# Substitutions in a nanobody against the adhesin SfmF

The target is the fimbrial-like adhesin protein SfmF from Enterobacterales: MNTLLKHSSLALLIMTAGYNAAMAAVNINITGRVIASPCEVNNNLSNLDVNLGQNIQASTLAAAGAGTTPTPFNLELKSCPVGTDNVKVTFTGTAAAAPQTDMYMNTGVATPLAVELSSGSTILGNNSSLTQPVLSDRSVTYALSARAVTSTGNVTTGSIAAVVQADFTYN

The starting binder is a nanobody: QVQLQESGGGLVQPGGSLRLSCAASGSDFSKLHMGWYRQPPGKQREWVATIYSYGGIYYADSVKGRFAISRDNAKNTVYLQMNDLKPEDTAVYYCNARSGSGTSWGQGTQVTVSS

Predicted structure:
């Protein structure tokens, strides 16, 4: 168990005295890590904004189980270097309460509702991931959709907001 | 496109039991999140129970301990076992199926709890 530790600042070892100079053979441990190089994410923009609509009618979300029409959008990577062959995106955010735990909590005023992120038929809740190969033009596209869904209906007027972080792992 | 057909509704006395079924077709059922909703007379539709494709189960407080949702992926069917039925359980019961592609609804089955 090499309990490291929170790096750098956790090295509270009492290095009293003593060189650990060995009277015998010395091991030279050479380590390193080769990682895949990153792609250009989202045209180098730190935010990808998805607008579900500014005029969603309350009647659309009146009944329990109702939802808006999915809003499609793309998350794009470009200029992936040679040697980067696959890209995994991992989505994280605050999960909504049951029964919508596969969706993200709305931090806006409209309630009760949650925000659903999906790719095709797959719902992409907190800690979900997708892996796509890098195409011959050195790009990756994640075709996604978002919508608002209410479990109990009678959604009050107000804003819809959810923040979902996308983190990429290469190769 | 998912097609849903409910069955098993009817008239029952208070304290009685009914088992609703919802058969699904037109999609991979094992990936669908299934639910039961109900619409009481003169009221808006309300949530009853949900069973996720991965097996998570949740109930509305009003039915906890009396209703049990289950699914049989081999038969593409979700069930709602309703026990200790009360007059306030009278409603049209709807099955739904949810995936990233949207939500599909059945046409409903009437449950009436009356002496």
């Amino acid at each position: 168990m090499n309990t490291l530790l929170k790096h750098s600042s956790l090295a509270l070892l009492i290095m009293t005295a003593g060189y650990n100079a060995a009277m015998a053979a010395v091991n030279i441990n050479i380590t390193g890590r080769v990682i895949a190089s990153p792609c250009e994410v989202n045209n180098n923009l730190s935010n990808l904004d998805v607008n579900l609509g500014q005029n969603i009618q309350a009647s659309t979300l009146a009944a329990a189980g109702a939802g808006t029409t999915p809003t499609p959008f793309n998350l794009e990577l470009k200029s992936c270097p040679v040697g980067t062959d696959n890209v995994k995106v991992t989505f994280t955010g605050t999960a909504a309460a049951a029964p919508q735990t596969d969706m993200y909590m709305n931090t806006g005023v409209a309630t009760p509702l949650a925000v659903e992120l999906s790719s095709g038929s797959t719902i992409l809740g907190n800690n979900s991931s997708l892996t796509q190969p890098v195409l011959s033009d050195r790009s990756v596209t994640y075709a996604l959709s978002a919508r608002a869904v209410t479990s109990t209906g009678n959604v009050t007027t107000g804003s819809i907001a959810a923040v979902v972080q996308a983190d990429f792992t290469y190769n | 496109q998912v097609q849903l057909q409910e069955s098993g509704g009817g008239l029952v006395q208070p304290g009685g039991s009914l088992r609703l079924s919802c058969a699904a077709s037109g999609s991979d059922f094992s990936k669908l999140h299934m639910g039961w909703y109900r619409q009481p007379p003169g009221k808006q539709r309300e949530w009853v129970a949900t069973i996720y494709s991965y097996g998570g189960i949740y109930y509305a407080d009003s039915v906890k301990g009396r209703f049990a949702i289950s699914r049989d992926n081999a038969k593409n069917t979700v069930y709602l076992q309703m026990n200790d039925l009360k007059p306030e359980d009278t409603a049209v019961y709807y099955c739904n199926a949810r995936s990233g592609s949207g939500t599909s609804w059945g046409q409903g089955t009437q449950v009436t709890v009356s002496s």

The site on SfmF is mostly loop, including Ala63 to Ala66, Ala98 to Met103 and Gly120 to Ile123, with Glu116, Ser118 and Arg147 contributed by strands. Numbering runs sequentially along each chain, without an antibody scheme. All structures and outcomes here are computed, not measured. The starting design, our initial running best, has no reliably predicted placement on the target.

## Y54Q and S99P

Swap in Y54Q and S99P and the binder ends up weaker in the prediction. CDR2 loses an aromatic ring and CDR3 gains a rigid proline, but neither design docks convincingly, so contacts offer no explanation.

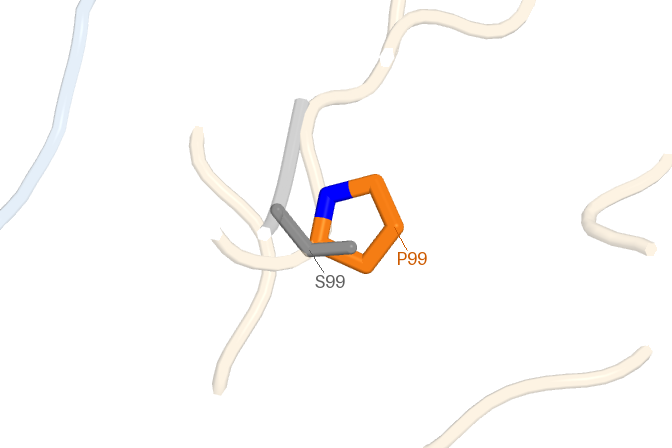
S99P with the old binder laid onto the new pose, old side chain gray and new orange; target residues, blue in these close-ups, are too distant to appear. Dashes in these pictures mark polar contacts in a single prediction; the text counts only contacts that most of the models share.

## R98V and S101N

If R98V and S101N are made, binding is predicted to be poorer. This CDR3 mutant gives up a positive charge and adds an amide. Its placement remains uncertain, and I cannot separate the two effects.

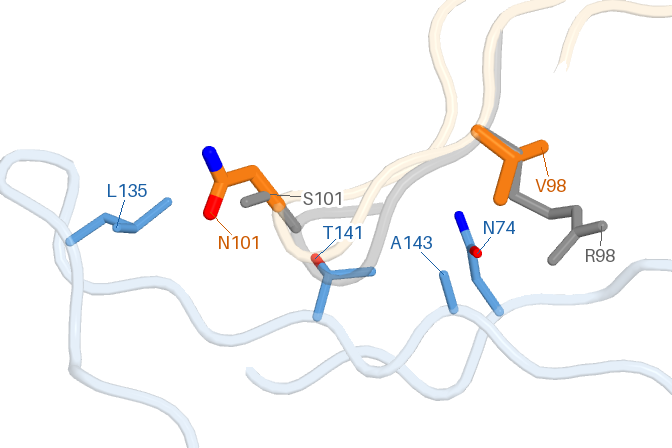
R98V and S101N, with the old binder laid onto the new pose, near target Asn74, Leu135, Thr141 and Ala143.

## Y58F and G102D

The Y58F and G102D mutant shows poorer predicted binding. It removes a hydroxyl from CDR2 and puts an acid in place of a flexible CDR3 glycine, again without a dependable pose to interpret.

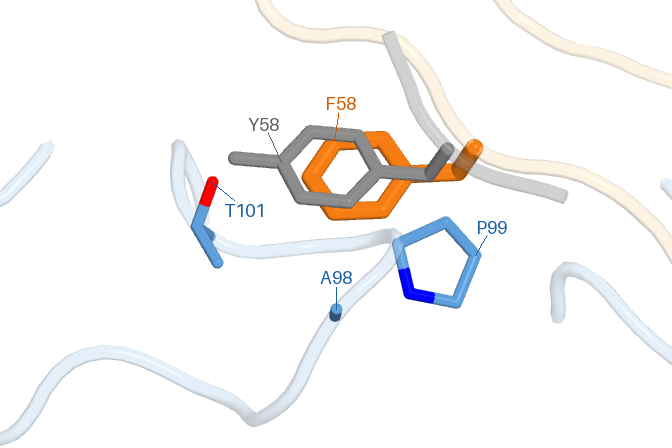
Y58F with target Ala98, Pro99 and Thr101.

## H33Y and G100H

With H33Y and G100H, the computed verdict is that binding worsens. Both add bulk, in CDR1 and CDR3 respectively, but the docking is still unresolved. The starting design remains the running best.

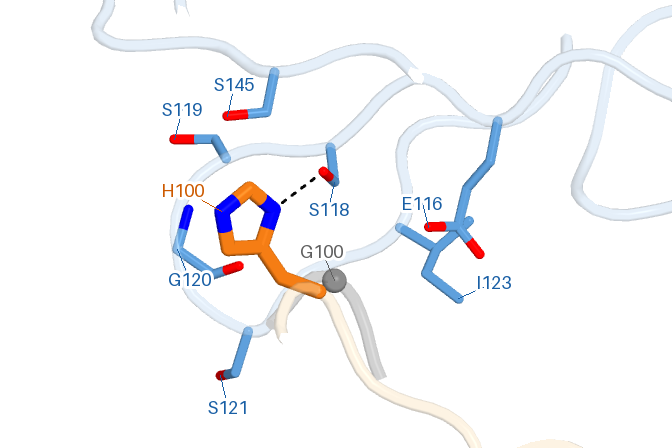
G100H with target residues including Glu116, Ser118, Gly120 and Ser121.

## Y52K and S101R

As a result of Y52K and S101R, predicted affinity rises sharply. The binder now has a well-defined pose. In CDR2, Lys52 forms a salt bridge with target Asp102 and hydrogen bonds to target Thr101 and the backbone of Pro99. A long, flexible amine suits this acidic, polar loop, offering a charge that tyrosine lacks.

In CDR3, Arg101 lies against target Gly120 and Ser121 and makes a main-chain hydrogen bond with Gly120. The substitutions arrive together, so neither takes sole credit, and both carry forward in the new running best.

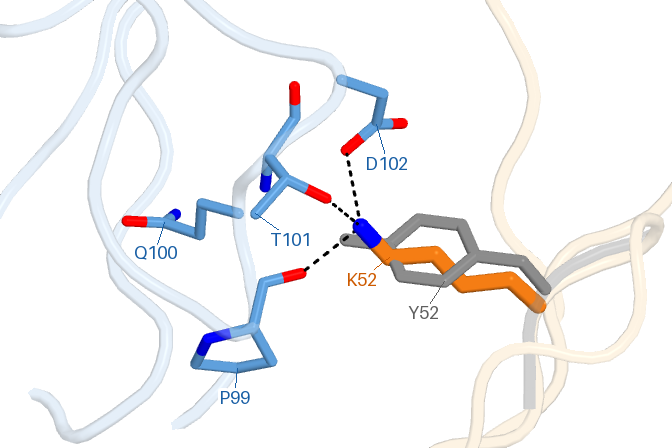
Y52K with target Pro99, Gln100, Thr101 and Asp102.

## G102Y and T103N

I expect from the model that G102Y and T103N weaken binding greatly. In the running best, CDR3 Gly102 grazes target Arg147 and Thr103 hydrogen bonds to it. The mutant no longer docks reliably. The ring may crowd the loop, or asparagine may miss the hydrogen bond that threonine makes.

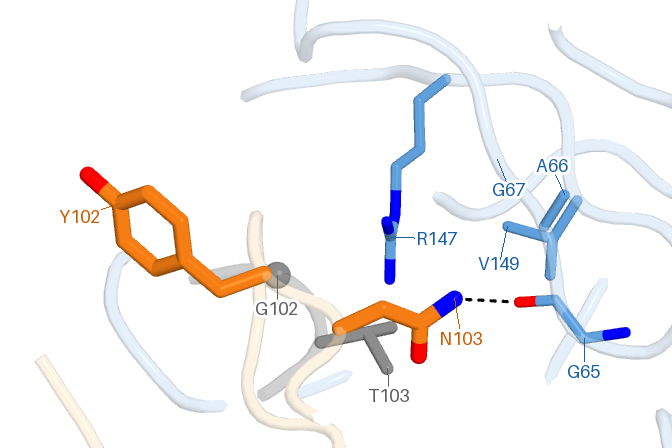
G102Y and T103N with target Gly65, Ala66, Gly67, Arg147 and Val149.

## R101N

Swap in R101N and the modelled binder ends up weaker. Asn101 still rests on target Ser121 but loses both the packing and the main-chain hydrogen bond with Gly120. Further away, the binder's framework Arg45 loses its packing on target Ala63 and its main-chain bond to Ala64. The long arginine probably helps seat CDR3, and with it the rest of the binder, so it stays.

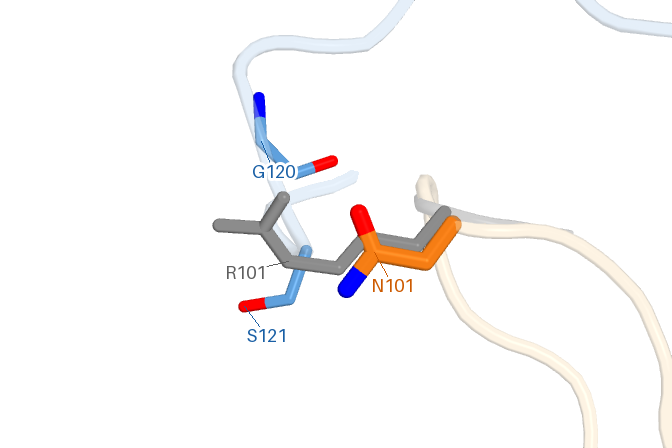
R101N with target Gly120 and Ser121.

## Y58L

If Y58L is made, predicted binding is poorer. Tyr58 in CDR2 covers target Ala98 and Pro99, whereas leucine reaches only the proline. Binder Lys52 also loses its salt bridge and its bond to the target backbone, and a new hydrogen bond from binder Gln44 to target Asn154 does not make up the difference. Aromatic rings stack well on proline, and this one may also steady the loop contacts of Lys52.

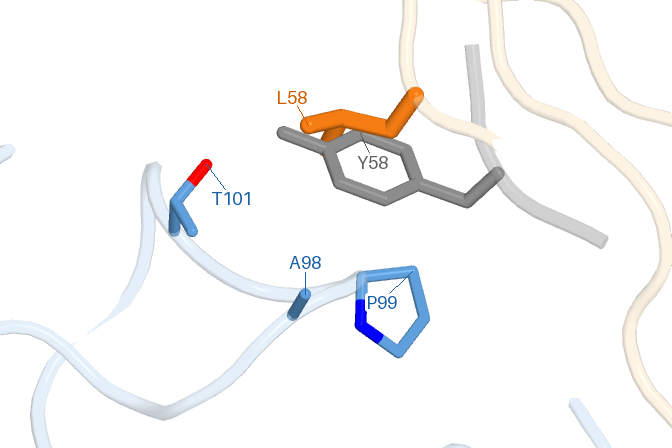
Y58L with target Ala98, Pro99 and Thr101.

## S99G and G100Q

The S99G and G100Q mutant shows much poorer computed binding. Beforehand, binder Ser99 sits against target Ser121, while the backbone of Gly100 hydrogen bonds to target Ser118 and the Ser121 main chain. Afterwards the pose becomes uncertain. Such a close backbone approach plausibly leaves little room for a side chain at 100, consistent with the earlier histidine mutant, though neither substitution is tested alone.

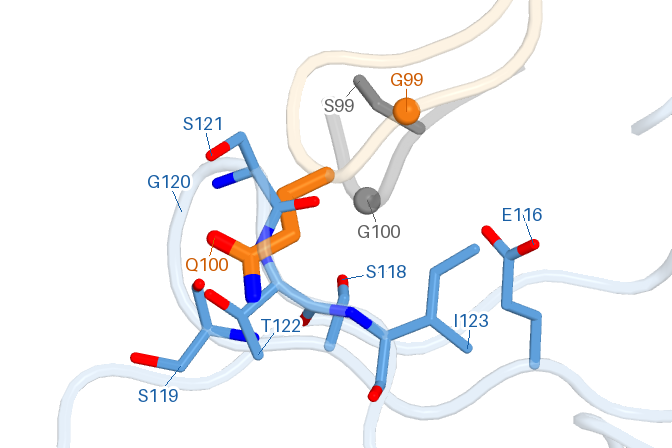
S99G and G100Q, laid onto the earlier design's pose, with target Glu116 and Ser118 through Ile123.

## I57T

For I57T, the computed verdict is improved binding. Neither isoleucine nor the smaller, polar threonine at this CDR2 position keeps a stable contact with SfmF, so the contacts do not explain the gain. Thr57 joins the running best.

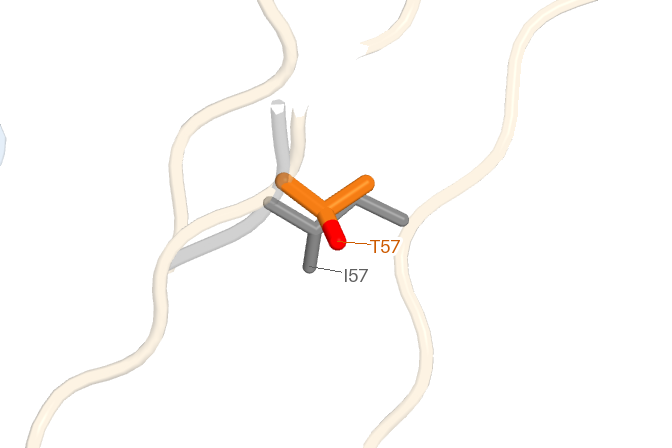
I57T, with no target residue near enough to be drawn.

## Y54D

With Y54D, predicted affinity is essentially neither gained nor lost. Tyr54 in CDR2 only brushes target Thr101, and aspartate has no lasting contact. The ring seems to contribute little, and the running best is unchanged.

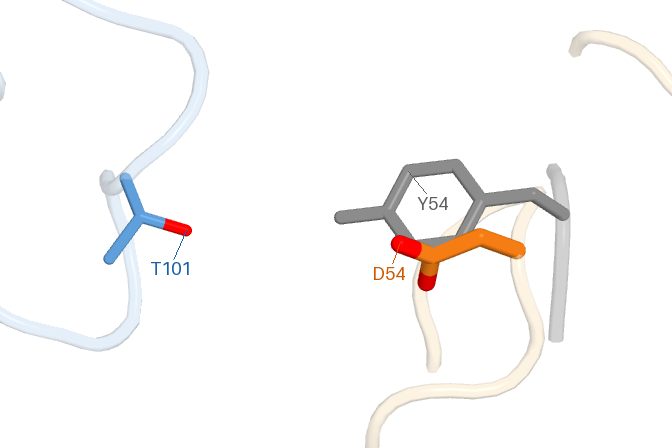
Y54D with target Thr101.

## D28I

My expectation from the model is that D28I leaves binding about the same. This CDR1 position makes no persistent target contact with either side chain, which fits its indifference to charge or hydrophobicity. Asp28 stays.

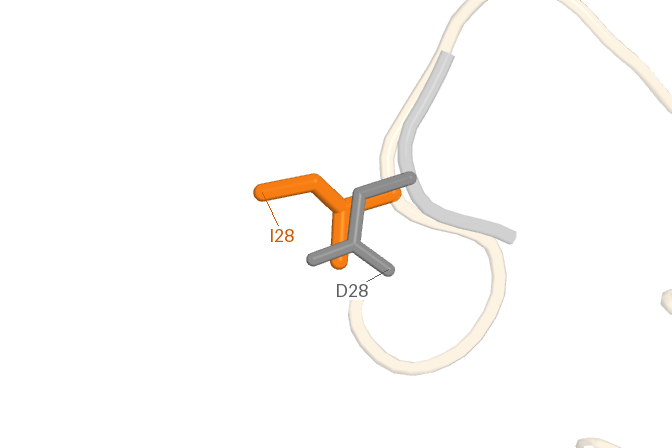
D28I, with no target residue within drawing distance.

## H33S

Swap in H33S and the mutant is predicted to bind much like the running best. His33 in CDR1 makes glancing contact with target Asp102 and Ile123, and serine gives that up at no evident cost. The substitution is not carried forward.

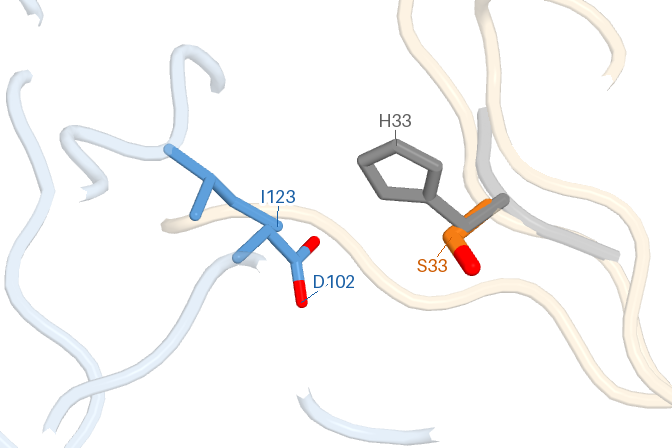
H33S with target Asp102 and Ile123.

## G102P

If G102P is made, binding is predicted to be far poorer. Binder Gly102 has only its light contact with target Arg147, yet proline here alone is enough to leave the docking unresolved. With the aspartate and tyrosine mutants also faring worse, I infer that CDR3 needs glycine's small size or backbone freedom at this position.

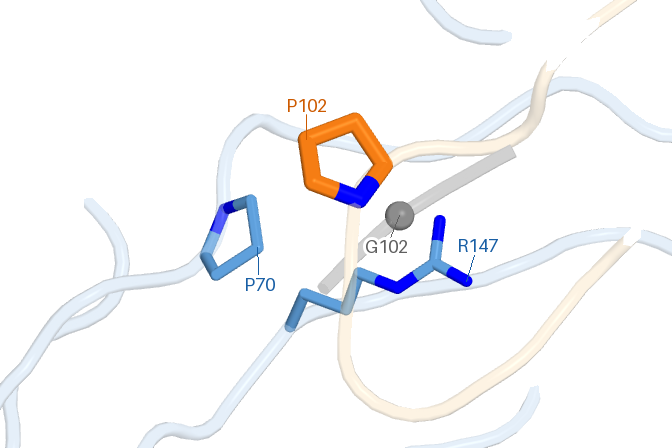
G102P, laid onto the earlier design's pose, with target Pro70 and Arg147.

## G56S and S99D

The G56S and S99D mutant shows better predicted binding. Position 56 in CDR2 has no stable target contact before or after, and Asp99 in CDR3 rests on target Ser121 just as serine does. The contacts do not account for the improvement or say which substitution supplies it. Both are carried forward.

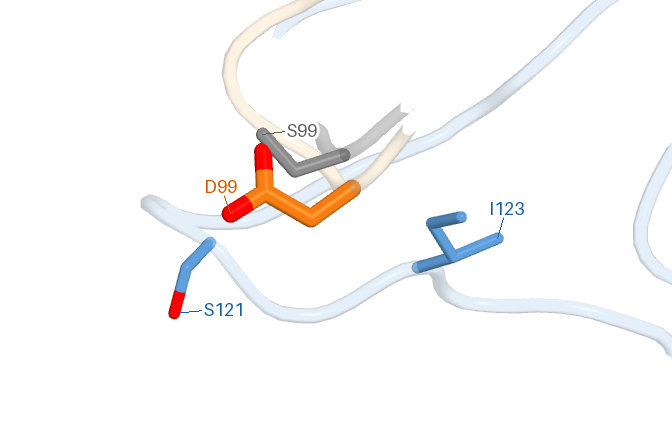
S99D with target Ser121 and Ile123.

## The resulting design

The overall best carries Y52K, G56S, I57T, S99D and S101R: QVQLQESGGGLVQPGGSLRLSCAASGSDFSKLHMGWYRQPPGKQREWVATIKSYGSTYYADSVKGRFAISRDNAKNTVYLQMNDLKPEDTAVYYCNARDGRGTSWGQGTQVTVSS

It has a confidently modelled interface and is predicted to bind far better than the starting design.

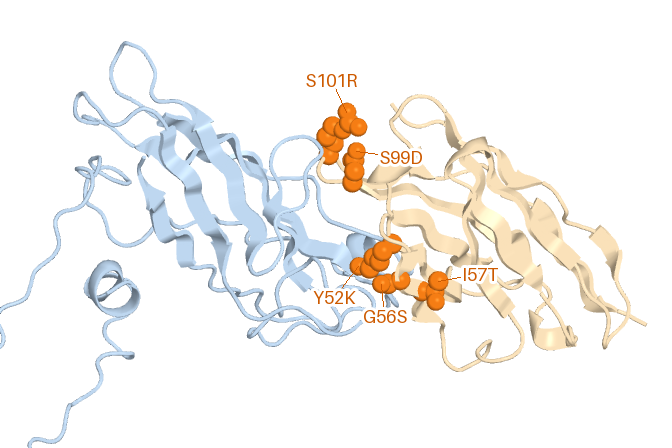
The whole complex, target pale blue and binder pale orange, with side chains that differ from the start as orange spheres.

## What SfmF wants from a binder

At the target loop from Ala98 to Asp102, the predictions favor a positive charge and aromatic packing. Binder Lys52 pairs with Asp102 and bonds to the Pro99 backbone, while Tyr58 and framework Trp47 lie against that proline. Binder Arg98 adds salt bridges to target Asp102 and Glu116 and packs on Met103, despite the nearby like charge of Arg147.

Along target Ser118 to Ser121, they favor a close CDR3 backbone: a small polar residue at binder position 99, glycine at 100 and a long arginine at 101. Binder Gly102 follows, and Thr103 hydrogen bonds to target Arg147. Framework Tyr37, Arg45 and Trp105 cover target Ala63 to Gly65, although no mutant tests them.

The predictions argue against replacing either of those CDR3 glycines, most clearly with proline at 102, and against shortening Arg101 to asparagine or trading Tyr58 for leucine. Binder positions 28, 33 and 54 tolerate the single substitutions tried, while the gain from Thr57 shows that a residue without a steady contact can still matter to predicted binding.